The target was the Veg protein from Eubacteriales.

Target sequence: MIGQNGLASIKANIENHVGEKVTLKSNGGRKKIVVNNGVIEKTYPSIFVVRLDSDTQRTVTYSYSDVLTKSVQIVFGA

Starting minibinder sequence: SIRAAQRRLEAFDKEIGKVLSYEGPSKNELKRLEREIRYLLELARKDPKVFSKRQVRDLRDYLNLVRDKIRKVEEEEAANQ

Computed backbone of the complex, before any changes:
């Protein structure tokens, strides 16, 4: 990338934290804020999967582009 | 061709990211994704050189993710009847 490639950096950072705890804060639409706590379980080219602490039978999928646009905010180590 | 298959997969990776990144994708959108995943897996079956083993594994995982979301949407529809 001739300029800064924020998407590639975000993807690499998340990939390096597979198996680690995270907190994800997202806009659920209609002015609703959704906060999920869990563990990054698996990554794919455009999305990653988080297994929820509150219900380990459930997973939530997030996109790297939503992290880039800050529609999803991620904090590692929570 | 291998290049054409790779471009189609790359476009799909972007599309699934958009569809699964927002709450409430429609069942029709999810079924469209499912059809595309099946098509891509068929390409891999017919010519094993078009996608890497990692890419085929990811496609199978995508299929499971999409089918699970379809089931949940159908469960929500039934609960609201």
């Amino acid at each position: 990338m001739i300029g800064q490639n924020g998407l590639a950096s975000i993807k690499a950072n998340i990939e390096n934290h597979v198996g680690e705890k995270v907190t994800l804060k997202s806009n659920g639409g209609r002015k609703k804020i959704v906060v999920n706590n869990g563990v990054i379980e698996k990554t794919y080219p455009s999305i990653f999967v988080v297994r929820l602490d509150s219900d380990t039978q459930r997973t939530v999928t997030y996109s790297y582009s939503d992290v880039l646009t800050k529609s999803v905010q991620i904090v590692f180590g929570a | 061709s291998i290049r054409a298959a790779q471009r189609r997969l790359e476009a799909f990776d972007k599309e699934i990211g958009k569809v699964l990144s927002y709450e409430g994708p429609s069942k029709n959108e999810l079924k469209r994704l499912e059809r595309e995943i099946r098509y891509l897996l068929e390409l891999a079956r017919k010519d094993p050189k078009v996608f890497s083993k990692r890419q085929v594994r990811d496609l199978r995982d995508y299929l499971n993710l999409v089918r699970d979301k379809i089931r949940k949407v159908e469960e929500e529809e039934a609960a609201n009847q």

All structures and outcomes described here were computed, and none was measured in an experiment.

The first mutant had arginine in place of Tyr62 and glycine in place of Leu65, both in the binder's third helix. It was predicted to bind far worse than its parent, the starting design. Tyr62 had rested against Veg's Tyr44 and Ile47, and Leu65 against Veg's Val49, but the mutant could not be placed reliably on the target. Trading these side chains for a charge and a gap probably dismantled a hydrophobic contact.

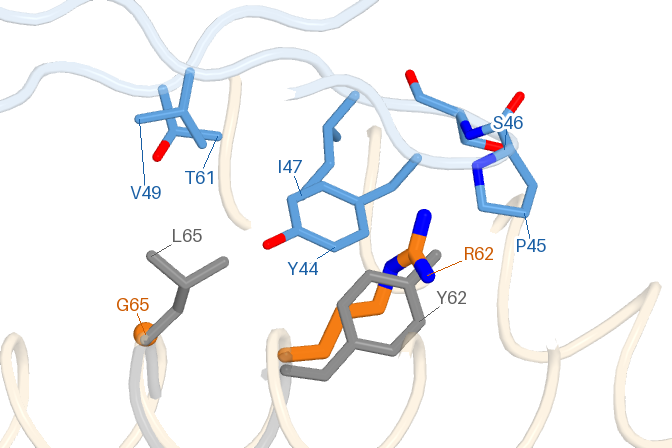
Arginine in place of Tyr62 and glycine in place of Leu65, overlaid on the parent's pose near Veg's Tyr44, Ile47 and Val49, with old side chains gray, new ones orange and target residues blue. Each close-up shows one of several predicted models, with close polar atoms joined by dashes; only those that persist from model to model count as bonds in the text.

Asparagine in place of Asp47, in a loop, and glutamate in place of Asp61, in helix 3, were expected to reduce affinity. Binder position 47 made no lasting contact either way. Asp61 had formed a salt bridge with Veg's Lys42 and a hydrogen bond with Veg's Tyr44; glutamate lost both and merely leaned on the ring, while nearby contacts shifted. The charge was unchanged, so the extra length probably misplaced the carboxylate.

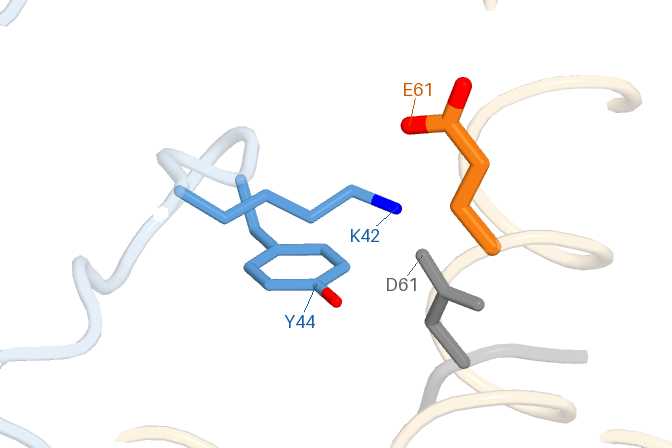
Glutamate in place of Asp61, beside Veg's Lys42 and Tyr44.

With glutamine in place of Asp13 and aspartate in place of Leu20, both in helix 1, the predicted effect was strongly negative. Asp13 had met Veg's Pro45 and hydrogen-bonded through backbone to Veg's Ser46, while Leu20 had covered Veg's Thr61. No dependable complex emerged. Burying a charge where leucine had been would be costly, though either mutation could have contributed.

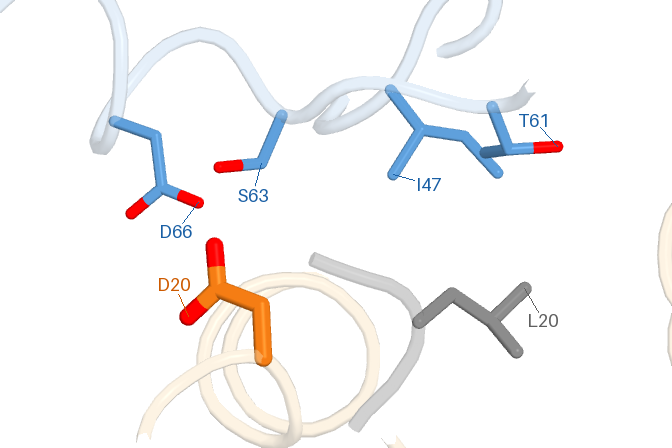
Aspartate in place of Leu20, overlaid on the parent's pose near Veg's Ile47, Thr61 and Ser63.

A mutant with glutamate in place of Lys31, in helix 2, and threonine in place of Val66, in helix 3, was predicted to bind better. Neither position held on to the target before or after. The binder's Ser21 gained a contact with Veg's Tyr62, but the contacts did not reveal how the mutations helped. This mutant became the parent.

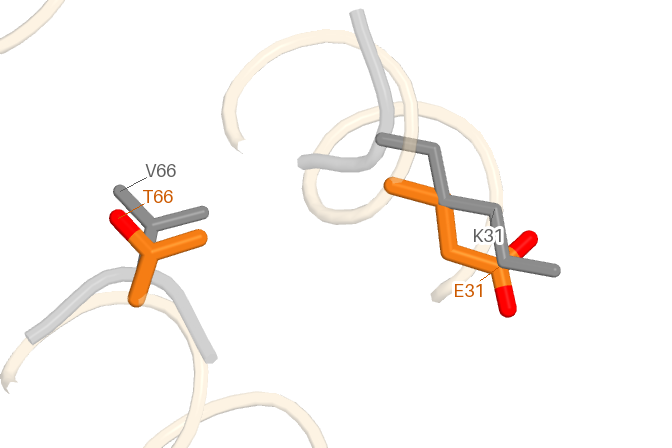
Glutamate in place of Lys31 and threonine in place of Val66, with no target residue close enough to draw.

Tryptophan in place of Leu65 and arginine in place of Lys72, both in helix 3, were expected to reduce affinity sharply. Leu65 had contacted Veg's Val49, whereas Lys72 had only grazed Veg's Arg58. The mutant's position on the target was uncertain, plausibly because the bulky indole did not fit the space that leucine had filled.

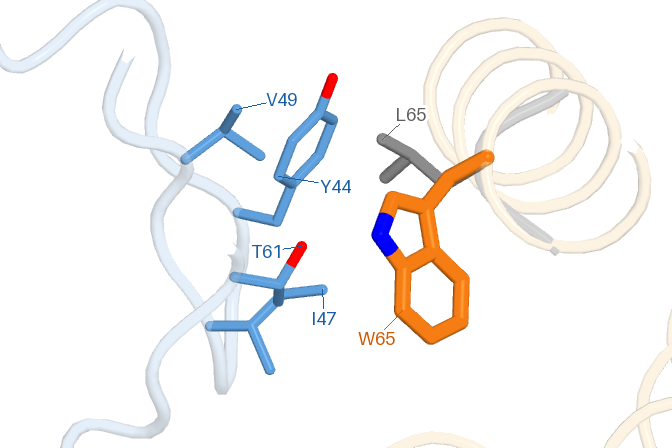
Tryptophan in place of Leu65, overlaid on the parent's pose near Veg's Tyr44, Ile47 and Val49.

The next mutant combined serine in place of Gly17 and glutamate in place of Leu20, in helix 1, with isoleucine in place of Asp58, in helix 3. It was predicted to bind much worse. Gly17 had brushed Veg's Ile47 and Ser63, Leu20 had covered Veg's Thr61, and Asp58 had lain against Veg's Tyr44. No credible arrangement remained. An acid at position 20 was again a suspect, although the mutations could not be separated.

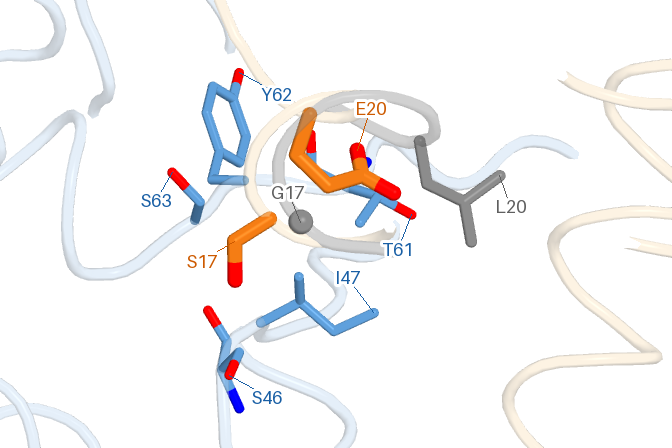
Glutamate in place of Leu20 and serine in place of Gly17, overlaid on the parent's pose near Veg's Ile47, Thr61 and Ser63.

For tyrosine in place of Lys14, in helix 1, with valine in place of Asp58 and glutamate in place of Lys72, the predicted effect was strongly negative. The new tyrosine only skimmed Veg's Ser46, as lysine had. Valine lost the contact with Veg's Tyr44, perhaps through its branched shape, and glutamate formed no salt bridge with Veg's Arg58 despite their opposite charges.

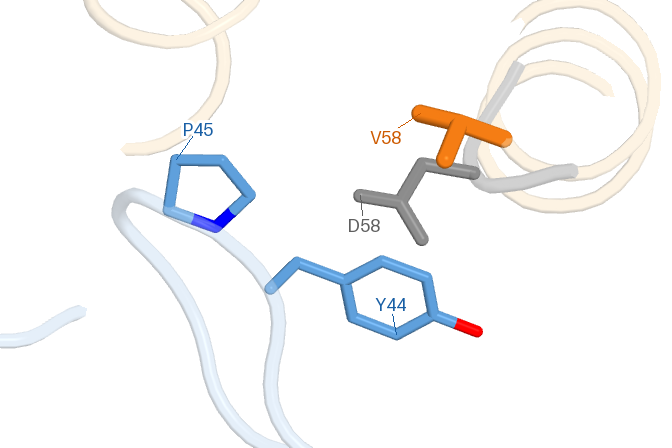
Valine in place of Asp58, near Veg's Tyr44 and Pro45.

Glutamine in place of Ser21, in helix 1, and glutamine in place of Tyr62 gave a mutant predicted to bind worse. Serine had touched Veg's Tyr62 and hydrogen-bonded to Veg's Asp66; its longer replacement only rested against that aspartate. In helix 3, the other glutamine kept Veg's Tyr44 but lost Veg's Ile47, which the binder's Ile16 now contacted. Both lost aromatic coverage and the missing hydrogen bond may have mattered.

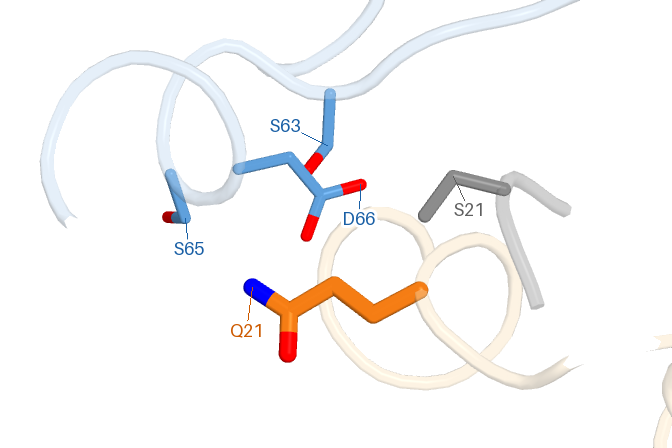
Glutamine in place of Ser21, with the parent overlaid on the mutant's pose near Veg's Ser63, Ser65 and Asp66.

Leucine in place of Lys14, phenylalanine in place of Tyr62 and valine in place of Leu65 were together expected to reduce affinity greatly. Lys14 had been marginal, but the other residues had covered Veg's Tyr44, Ile47 and Val49, and the mutant had no well-defined binding position. Losing only a hydroxyl at position 62 and a carbon at position 65 may have spoiled a close fit.

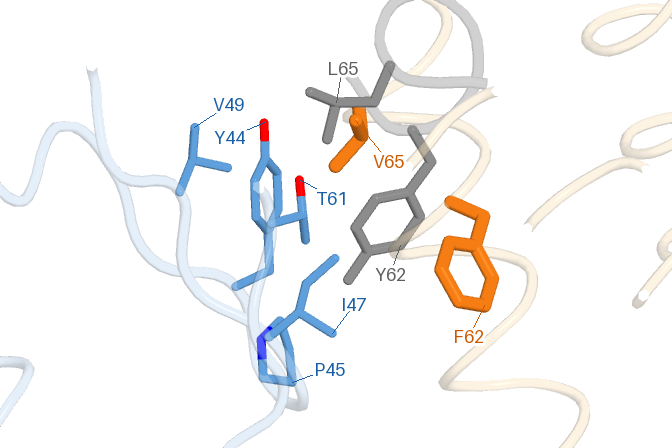
Valine in place of Leu65 and phenylalanine in place of Tyr62, near Veg's Tyr44, Ile47 and Val49.

A mutant carrying asparagine in place of Asp61 and isoleucine in place of Leu65 was predicted to bind far worse. It could not be docked with any certainty. Asparagine lacked the charge that had paired with Veg's Lys42, and isoleucine offered Veg's Val49 a differently branched surface. Size was conserved at both positions, suggesting that charge, shape or both were important.

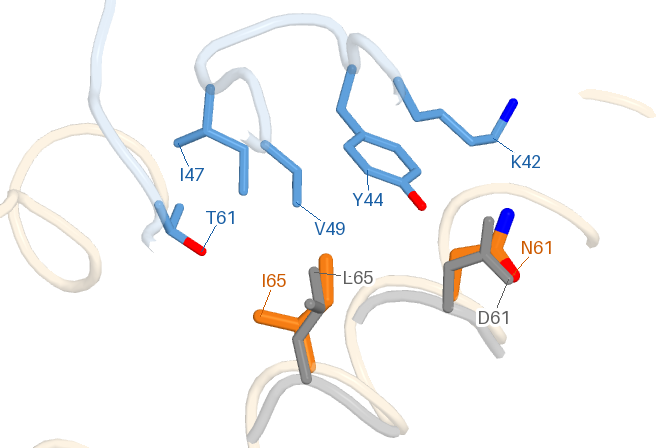
Isoleucine in place of Leu65 and asparagine in place of Asp61, near Veg's Lys42, Tyr44 and Val49.

With alanine in place of Pro25, in a loop, and arginine in place of Lys72, the predicted effect was positive. Position 25 stayed clear of the target. Arginine came close to Veg's Arg58, a like-charge pairing that did not readily explain the gain. Its acceptance here did suggest that tryptophan had caused the earlier loss involving Arg72. Both mutations were carried into the new parent.

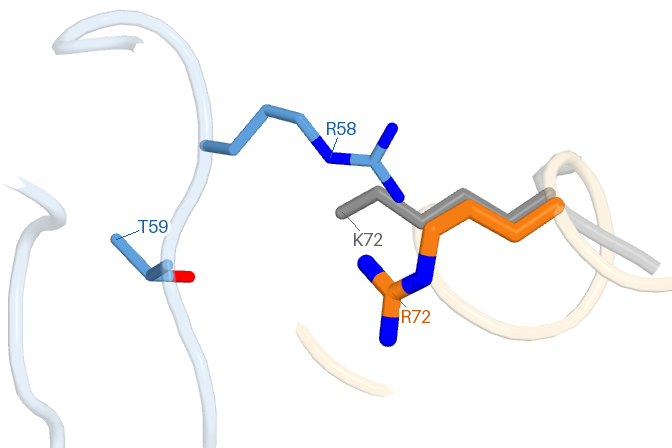
Arginine in place of Lys72, near Veg's Arg58 and Thr59.

Alanine in place of Gly17, isoleucine in place of Leu41 in helix 2, and glutamate in place of Arg57 in helix 3 were expected to enhance affinity. Arg57 had stood near Veg's similarly charged Lys42, and glutamate turned that repulsion into a salt bridge. Alanine, which favors helices, lightly touched Veg's Ser46, Ile47 and Ser63, while position 41 remained off the interface. Hydrogen bonds from the binder's Asp13 backbone contact and Ser21 were lost. The charge reversal was a plausible but unisolated cause of the gain, and this mutant became the parent.

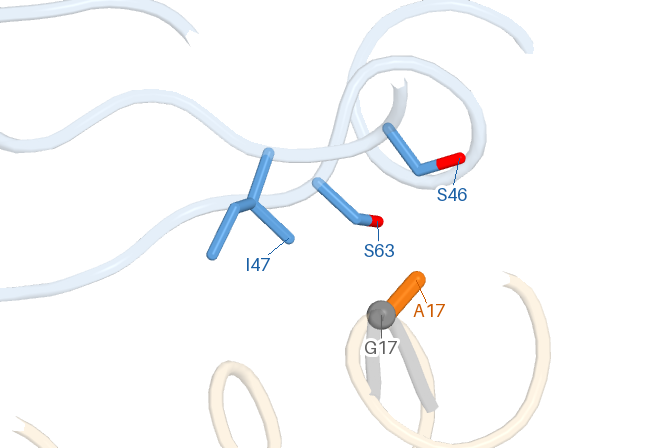
Alanine in place of Gly17, near Veg's Ser46, Ile47 and Ser63.

Tyrosine in place of Ile16 and isoleucine in place of Ala17, in helix 1, were combined with aspartate in place of Arg72. The mutant was predicted to bind much worse. Ile16 had rested on Veg's Ile47, Ala17 had sat just beside it, and Arg72 had lain along Veg's Arg58. No trustworthy complex was obtained, possibly because the larger residues crowded helix 1 away from the target.

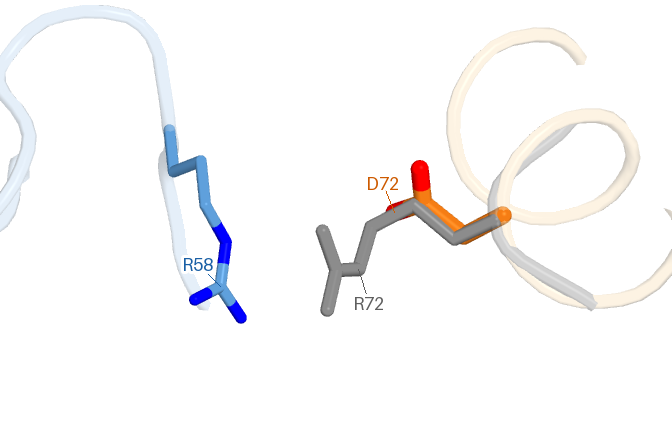
Aspartate in place of Arg72, overlaid on the parent's pose near Veg's Arg58.

The predicted effect of methionine in place of Ile16 and lysine in place of Asp58 was strongly negative. Methionine retained only a faint contact with Veg's Ile47, although the binder's Ala17 settled against Veg's Ser46. Lysine still reached Veg's Tyr44, but brought positive charge to the region around Veg's Lys42. Looser packing, repulsion or both could have been responsible.

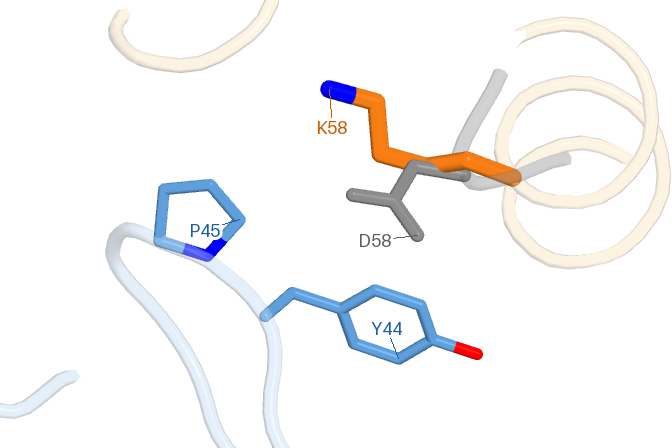
Lysine in place of Asp58, near Veg's Tyr44 and Pro45.

Alanine in place of Lys53 and tyrosine in place of Asp58, both in helix 3, left predicted affinity essentially unchanged. Position 53 did not engage the target. Tyrosine kept Veg's Tyr44 and added Veg's Pro45, while the binder's Arg72 ceased to lie against Veg's Arg58. Position 58 apparently did not require an acid, but the parent was retained.

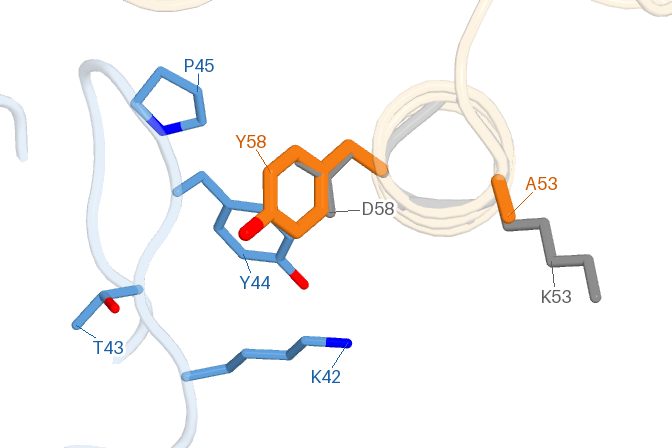
Tyrosine in place of Asp58 and alanine in place of Lys53, near Veg's Lys42, Thr43, Tyr44 and Pro45.

A mutant with leucine in place of Lys14 and arginine in place of Lys18, in helix 1, and alanine in place of Val50, in a loop, was predicted to bind about as well as the parent, which was kept. Leucine just reached Veg's Ser46, and the other positions stayed out of contact. This tolerance suggested that the earlier loss involving Leu14 had arisen at binder position 62 or 65.

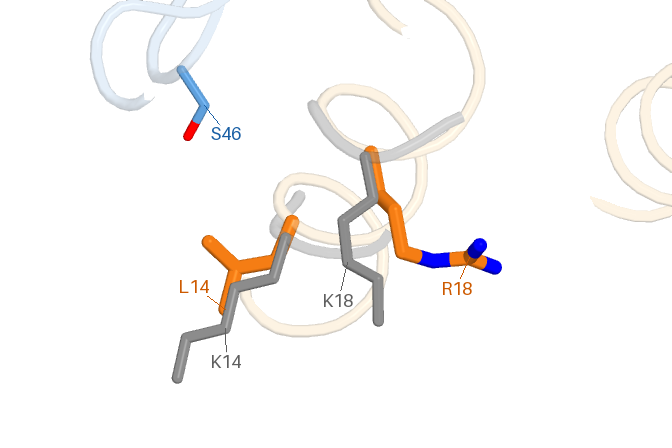
Leucine in place of Lys14 and arginine in place of Lys18, near Veg's Ser46.

Glutamine in place of Leu20 and phenylalanine in place of Asp58 were expected to reduce affinity. Glutamine still met Veg's Thr61, and phenylalanine spanned Veg's Tyr44 and Pro45. The binder's Ser21 lost Veg's Tyr62, while its Asp13 and Tyr22 gained contacts. Since a similar ring had been tolerated at position 58, the polar residue at position 20 seemed the likelier liability.

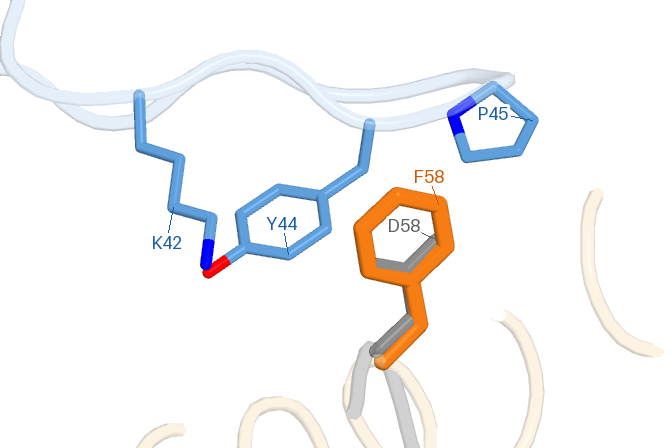
Phenylalanine in place of Asp58, near Veg's Lys42, Tyr44 and Pro45.

With leucine in place of Ile16, lysine in place of Ala17 and arginine in place of Leu65, the binder was predicted to bind far worse. The original residues had faced Veg's Ile47 and Val49, and the mutant found no convincing seat there. Long, charged side chains probably suited neither the tight space at position 17 nor the nonpolar contact at position 65.

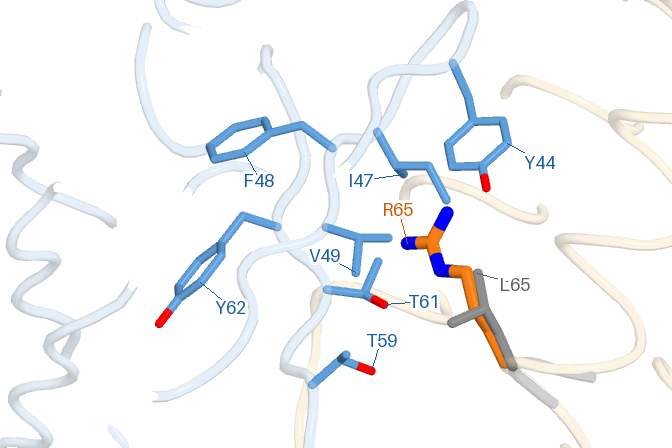
Arginine in place of Leu65, overlaid on the parent's pose near Veg's Tyr44, Ile47 and Val49.

For alanine in place of Asp58 and tryptophan in place of Tyr62, the predicted effect was strongly negative. Both new residues touched Veg's Tyr44, but tryptophan lost Veg's Ile47. The larger ring seemingly could not bridge the two as tyrosine had, though alanine may have shared the blame.

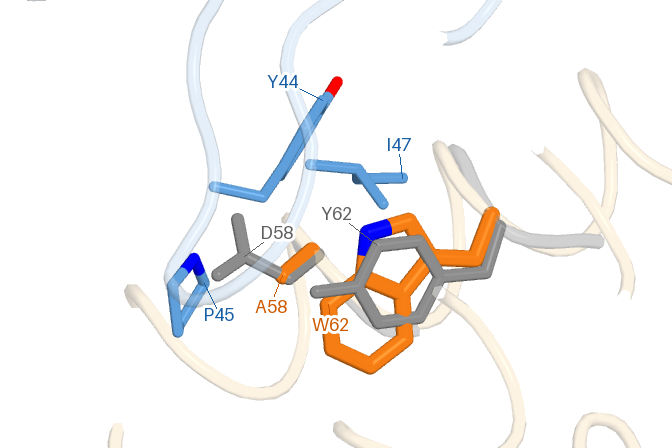
Tryptophan in place of Tyr62 and alanine in place of Asp58, near Veg's Tyr44, Pro45 and Ile47.

The best design overall was the mutant that introduced Ala17, Ile41 and Glu57, having inherited Ala25, Glu31, Thr66 and Arg72. It was predicted to bind far better than the starting design, with a confidently modelled interface.

Final sequence: SIRAAQRRLEAFDKEIAKVLSYEGASKNELERLEREIRYLIELARKDPKVFSKRQVEDLRDYLNLTRDKIRRVEEEEAANQ

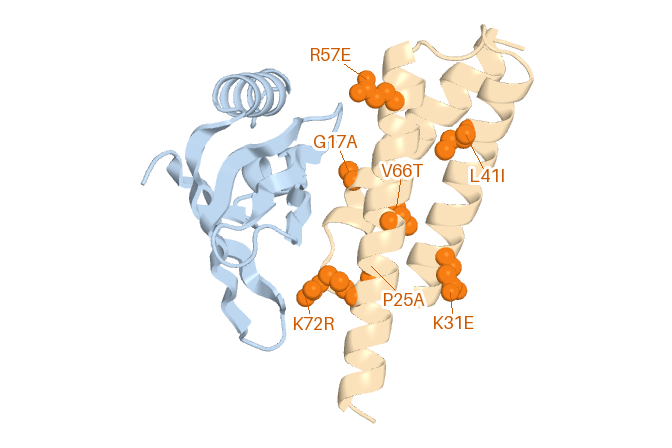
The final complex, with the target pale blue, the binder pale orange and side chains that differ from the start shown as orange spheres.

The predictions favored a close fit of binder helices 1 and 3 over Veg's Tyr44, Ile47, Val49 and Thr61. On the binder, that meant isoleucine at 16, leucine at 20 and 65, and tyrosine at 62, with a small residue at 17 and serine at 21. Every mutant altering position 16, 20, 62 or 65 fared worse, although always alongside other mutations. Around Veg's Lys42, the predictions favored acids: aspartate at 61, which also hydrogen-bonded to Veg's Tyr44, and glutamate at 57. Binder position 58 accepted aspartate or tyrosine against that same ring, while the binder's Asp13 and Arg54 added hydrogen bonds to Veg's Ser46 and the backbone of Veg's Thr43.

The predictions argued against polar residues at binder position 20, bulk at 17, positive charge near Veg's Lys42 and even conservative changes at 61, 62 and 65. Nor did they reward charge matching everywhere: opposite Veg's Arg58, the best design carried arginine at 72, and acids there appeared only in mutants expected to bind far worse.